Target, the ethyl tert-butyl ether degradation protein EthD from Actinomycetes: MPTKITAIFENPKSPEAFEAGHHEQIALAKKIPGVQRIESAKVWPKEDGSATPAYRVLDMYFTDYDAASRAVTTEEASAFVAKVFELATGGVRLLFTDVEEV

Starting binder, a 124-residue nanobody: QVQLQESGGGLVQPGGSLRLSCAASGFTSNNYFLSWVRQAPGEGREWVSGIFAPNGYTDYADSVKGRFTIARDNVKNTLYLLMDSLKSDDTAVYYCAKTDLSFILFNPDEYDSWGQGTQVTVSS

A model of the two together, with the target as the first chain:
Amino acid sequence: MPTKITAIFENPKSPEAFEAGHHEQIALAKKIPGVQRIESAKVWPKEDGSATPAYRVLDMYFTDYDAASRAVTTEEASAFVAKVFELATGGVRLLFTDVEEV
Amino acid sequence: QVQLQESGGGLVQPGGSLRLSCAASGFTSNNYFLSWVRQAPGEGREWVSGIFAPNGYTDYADSVKGRFTIARDNVKNTLYLLMDSLKSDDTAVYYCAKTDLSFILFNPDEYDSWGQGTQVTVSS
Repeated sequence: MPTKITAIFENPKSPEAFEAGHHEQIALAKKIPGVQRIESAKVWPKEDGSATPAYRVLDMYFTDYDAASRAVTTEEASAFVAKVFELATGGVRLLFTDVEEV
Repeated sequence: QVQLQESGGGLVQPGGSLRLSCAASGFTSNNYFLSWVRQAPGEGREWVSGIFAPNGYTDYADSVKGRFTIARDNVKNTLYLLMDSLKSDDTAVYYCAKTDLSFILFNPDEYDSWGQGTQVTVSS
């Protein structure tokens, strides 16, 4: 079963600082062994300008759970996680999920 | 069942050192985040330090950087907090806490397993 690791970023203290570092975050994600595809998406703002439940969602796809589990043990994943925590000034959630065809 | 048991707290003078231990059992995967969280009387919970189990990445609250060291002994399944240069502001109950598969950085409300806590008192 294809597996993805999803990082859900909460609203950072500075969106500008987040975006300035985001290219490096993606570059580090691409170095993670076994990663097949990466998607990064910004959350649409609310009309009233109030805080959204999330800021950006980053998906990293792997062949299966075993591939994803091995990938997070690597030094490349450690460098990625360090960058994630640097940028995630409002918080972040990490999820392992099975990708089902619909 | 996940079980977490803290020990090693006590009374210590300012500038002193302590090592806290958290005996951990019942884990079924290596995909978790282990943390030390503290709570002073009448205050909210404060995240102190954590370790991302899969690769060993560690991080610290600014208030403890350079003074505290988190370490894990994978053979004994024990998490440690080595506390140096202790200050009166470090007085609190210290908890070991765990979350599976997801976490929110610096938000203890997302943690799903907690120990009973160990008291650290820094007093002259």

The site on EthD combined a helical face, including Y65, V72, T73, S78, V81, A82 and F85, with a strand running from V92 to F96. In the starting nanobody, CDR2 lay against the helical face, CDR3 met the strand and F85, and CDR1 reached Y65, F85 and F96. Numbering is sequential along each chain and follows no antibody scheme.

All structures and binding outcomes were computed, and none was checked by experiment. Each variant was built on and compared with the best design up to that point, termed the template.

## Variant 1: N55R

Predicted binding worsened sharply with N55R. In CDR2, N55 had hydrogen-bonded to the backbone of target V72 and rested against T73 and S78. The variant could not be placed reliably, but arginine was probably too long to reproduce that close polar fit.

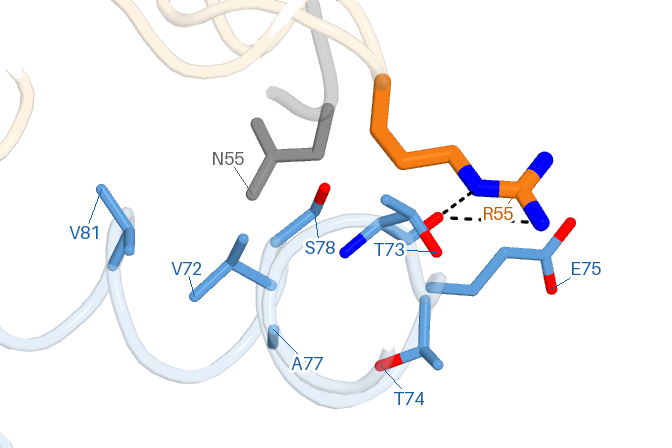
N55R beside target V72, T73 and S78, with the old side chain in gray, the new one in orange and target residues in blue. Each close-up shows one of several predicted models, with close polar atoms joined by dashes; the discussion ignores those that don't recur across predictions.

## Variant 2: N55V and S102A

The N55V/S102A variant was modelled as a weaker binder than the template, and its position on the target was uncertain. Valine lacks the amide with which N55 could bond to target V72. S102 in CDR3 had paired with target L94 through backbone atoms, which alanine retains, so N55V seemed the likelier cause, although the two were not separated.

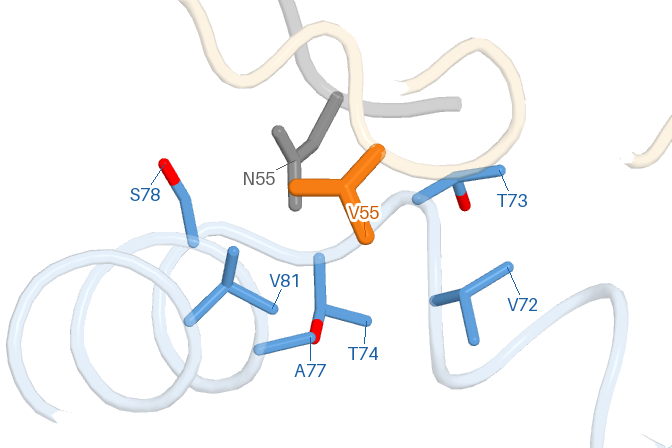
N55V with target V72, T73 and S78.

## Variant 3: D59I and L105I

Versus the template, the D59I/L105I variant was predicted to be the weaker binder. D59 in CDR2 had only grazed target F85, whereas L105 in CDR3 had packed against it. No dependable binding mode emerged. Either the loss of a charge at 59 or branching nearer the backbone at 105 could have been responsible.

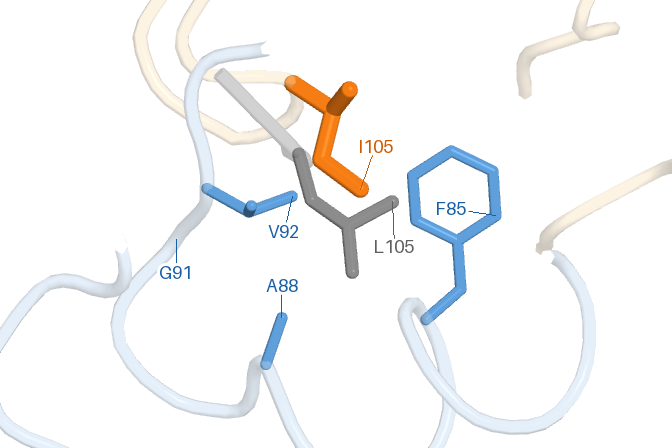
L105I with target F85, G91 and V92.

## Variant 4: P54M

P54M was expected to weaken binding greatly. P54 in CDR2 had sat against target V72, and the methionine's contacts could not be assigned. Both residues are nonpolar, which suggested that proline's compact shape or its restraint on the loop mattered.

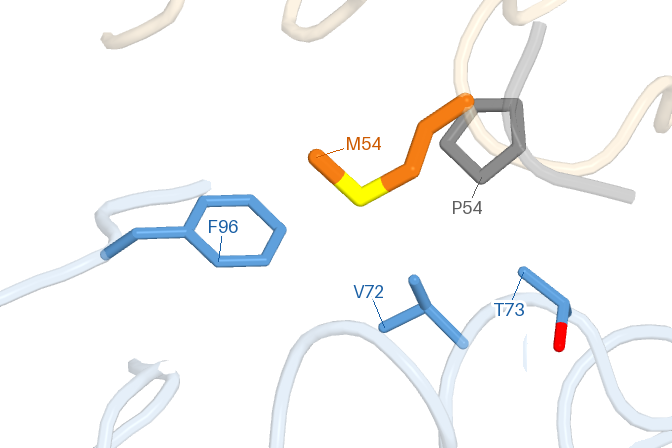
P54M with target V72, T73 and F96.

## Variant 5: L105W

Computed binding worsened with L105W. The leucine had lain against target F85, and although tryptophan can stack with phenylalanine, no trustworthy arrangement was found. The indole may have been too bulky for this part of the site.

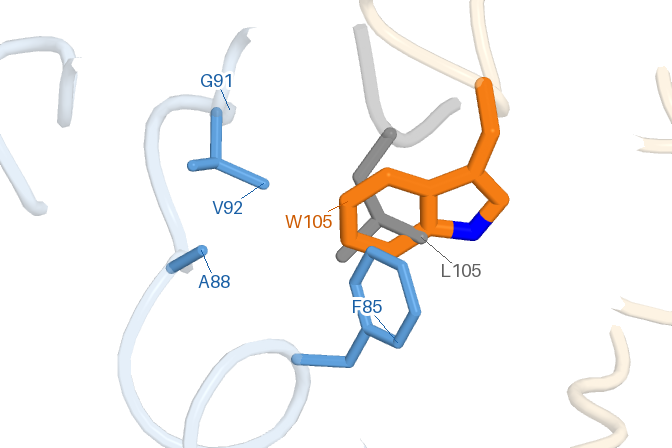
L105W with target F85, A88 and V92.

## Variant 6: F52W and I104F

The F52W/I104F variant was a weaker predicted binder than the template. F52 in CDR2 had contacted target V81, and I104 in CDR3 had leaned on target R93. Both replacements added aromatic bulk and may have crowded the interface, but the geometry was uncertain and neither could be blamed alone.

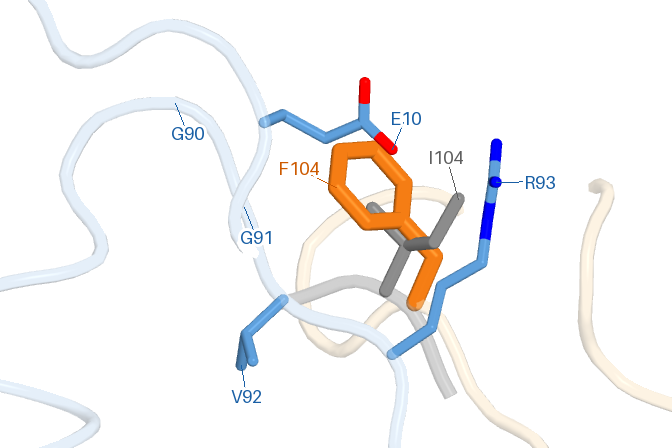
I104F with target E10, V92 and R93.

## Variant 7: N55L and S102V

Compared with the template, N55L/S102V was computed to be much the weaker binder, with no well-defined placement. Leucine is close to asparagine in size but cannot supply its side-chain hydrogen bond to target V72. The branched valine at 102 may also have disturbed the backbone pairing with target L94.

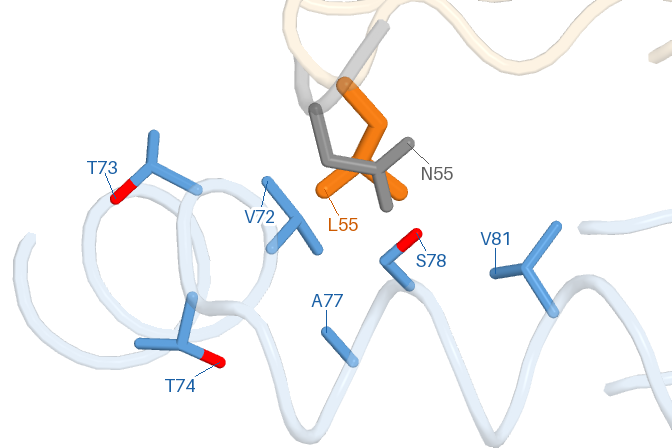
N55L with target V72, T73 and S78.

## Variant 8: Y57L and F103N

Together, Y57L and F103N were expected to strengthen binding greatly. In CDR2, L57 covered the same target residues as the tyrosine had: V81, A82 and F85. In CDR3, F103 had merely brushed target R93 and L94, and N103 was similarly peripheral beside V92 and R93.

The gains appeared elsewhere. Binder F52 now also packed against target F85 and L94, and binder L101 formed a main-chain hydrogen bond with L94. Removing two large rings may have let both loops settle closer, though neither replacement could be credited alone. This variant became the template.

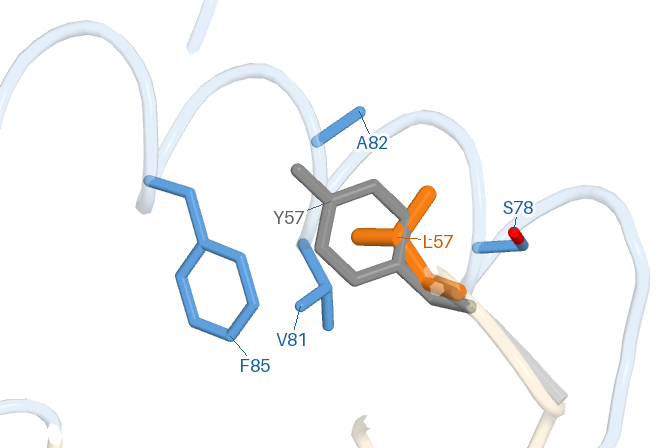
Y57L with target V81, A82 and F85.

## Variant 9: P54L

Modelled binding fell steeply with P54L. No reliable structure showed whether leucine kept the proline's contact with target V72. As with methionine, a larger and more flexible nonpolar residue appeared to be a poor substitute at this point in CDR2.

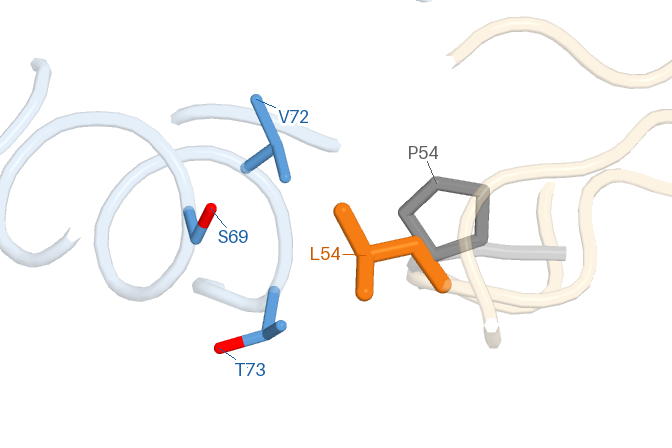
P54L laid onto the template's pose, with target S69, V72 and T73.

## Variant 10: L105V

The L105V variant was predicted to bind far more weakly than the template, and its contacts were unresolved. In the template, L105 touched target F85 and V92 and shared a main-chain hydrogen bond with V92. Valine was probably too short to span both residues. Together with the tryptophan result, this suggested a narrow preference in size and shape.

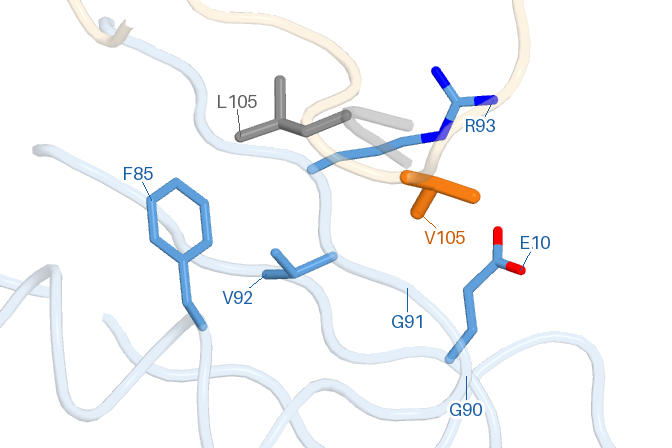
L105V with target F85, V92 and R93.

## Variant 11: N55Q and L105W

Versus the template, N55Q/L105W was by far the weaker binder in the prediction, which gave no convincing placement. Glutamine kept the amide, but its extra methylene may have misaligned the bond to target V72. Because L105W, facing target F85 and V92, had already been unfavorable alone, the effect of N55Q remained unclear.

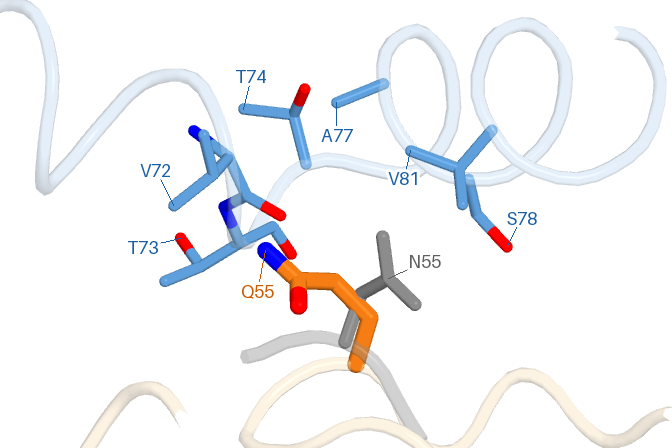
N55Q laid onto the template's pose, with target V72, T73 and S78.

## Variant 12: N55V and S102A

On the template carrying L57 and N103, N55V with S102A was expected to weaken binding severely. Here S102 had made backbone hydrogen bonds to both target R93 and L94, while N55 still bonded to V72. The variant could not be positioned with confidence, and loss of the asparagine amide again offered a plausible but unproven explanation.

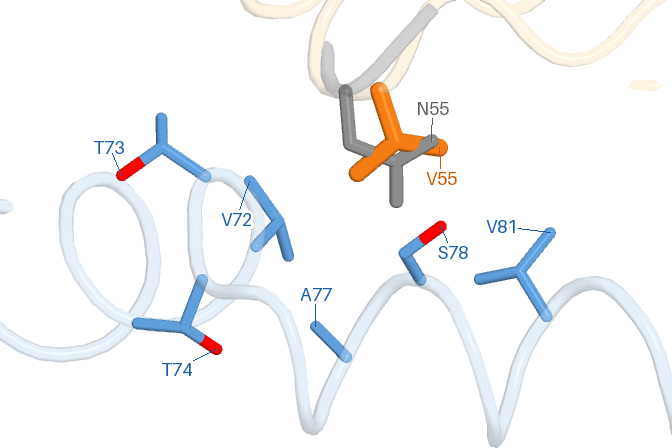
N55V with target V72, T73, S78 and V81.

## Variant 13: F33R

Predicted binding dropped markedly with F33R. F33 in CDR1 had been one of several nonpolar side chains around target F85. Arginine's contacts could not be established, but bringing a charge into that hydrophobic cluster was probably costly.

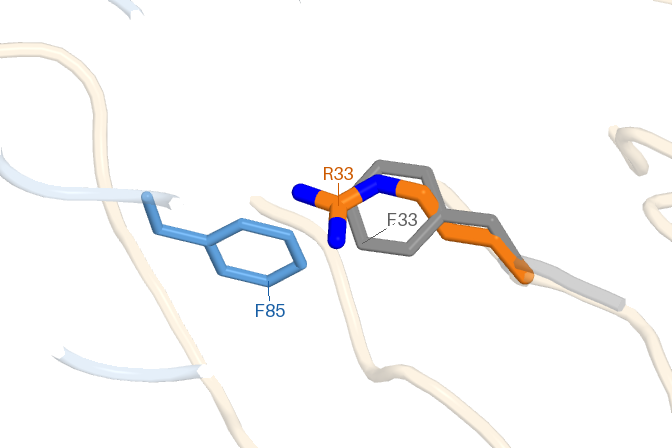
F33R laid onto the template's pose, with target F85.

## Variant 14: F106K

The F106K variant was modelled as a stronger binder than the template. Like the phenylalanine, K106 in CDR3 lay against target F85, presumably through its aliphatic stem, and binder I104 gained a contact with target V92. Lysine formed no salt bridge, so a subtle resettling of the loop was a possible cause, though the contacts did not fully explain the gain. The replacement was carried forward.

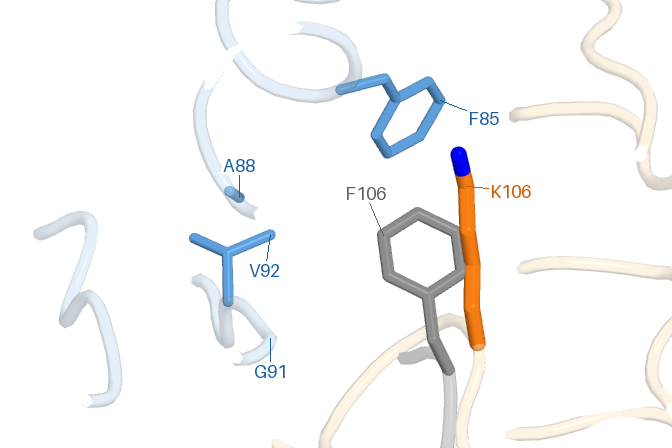
F106K with target F85, A88 and V92.

## Variant 15: N55W

Against the new template, N55W was computed to be a far weaker binder. No credible binding mode was obtained. Tryptophan probably could neither fit beside target T73 and S78 nor reproduce the asparagine's bond to V72, in line with the poor showing of every variant altered at this position.

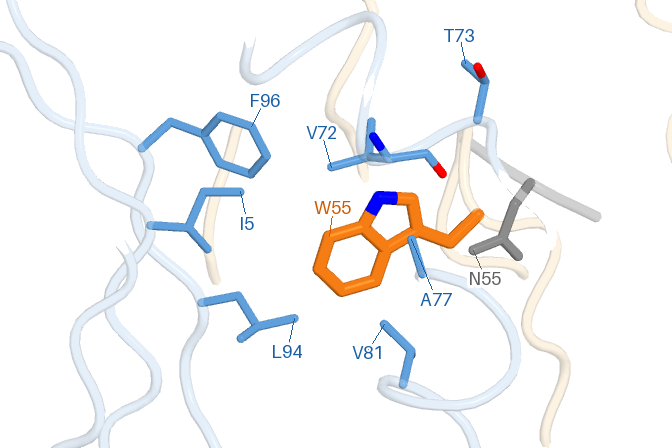
N55W with target V72, T73, V81 and L94.

## Variant 16: S102Y

S102Y was expected to weaken binding. Y102 kept the backbone hydrogen bond to target R93 and added packing against L95, but lost the main-chain bond that serine had made with L94. Accommodating the ring may have pulled CDR3 out of alignment with the strand. The template was retained.

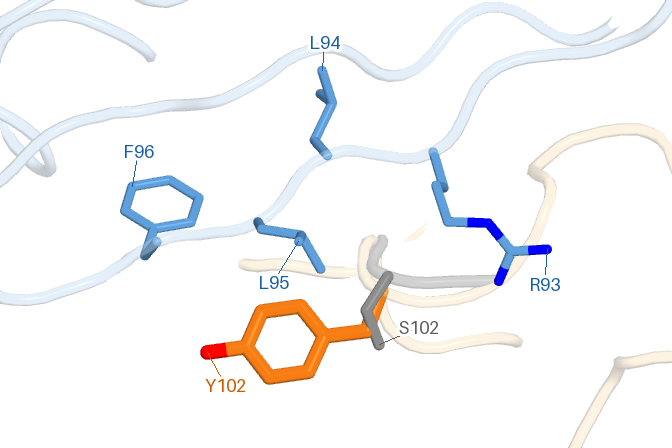
S102Y with target R93, L94 and L95.

## Final design and interface requirements

The best design, variant 14, carried Y57L, F103N and F106K and was predicted to bind far more strongly than the start, with a confidently modelled interface.

Final sequence: QVQLQESGGGLVQPGGSLRLSCAASGFTSNNYFLSWVRQAPGEGREWVSGIFAPNGLTDYADSVKGRFTIARDNVKNTLYLLMDSLKSDDTAVYYCAKTDLSNILKNPDEYDSWGQGTQVTVSS

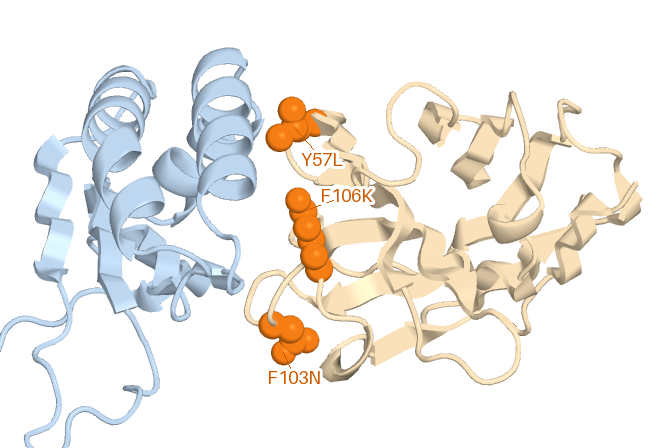
The final complex, with the target in pale blue, the binder in pale orange and the side chains from Y57L, F103N and F106K as orange spheres.

The predictions favored a binder that covered target V81, A82 and F85 with nonpolar side chains: aromatic F33 and F52, and medium-sized aliphatic L57 and L105. Beside target V72 they favored a compact proline at 54 and a short, hydrogen-bonding asparagine at 55. Along the strand they favored backbone pairing, from binder L101 and S102 to target L94 and from L105 to V92, with a small side chain at 102 and I104 packed alongside. Binder N31 bonded to target Y65 and binder E110 formed a salt bridge with target R93, but neither was varied.

The predictions argued against replacing P54 or N55, placing arginine at 33, shortening or enlarging L105, and putting a bulky ring at 102. Every variant that introduced a larger aromatic residue fared worse, whereas both favored variants shed rings, at 57 and 103 together and at 106, while keeping the contacts with target F85.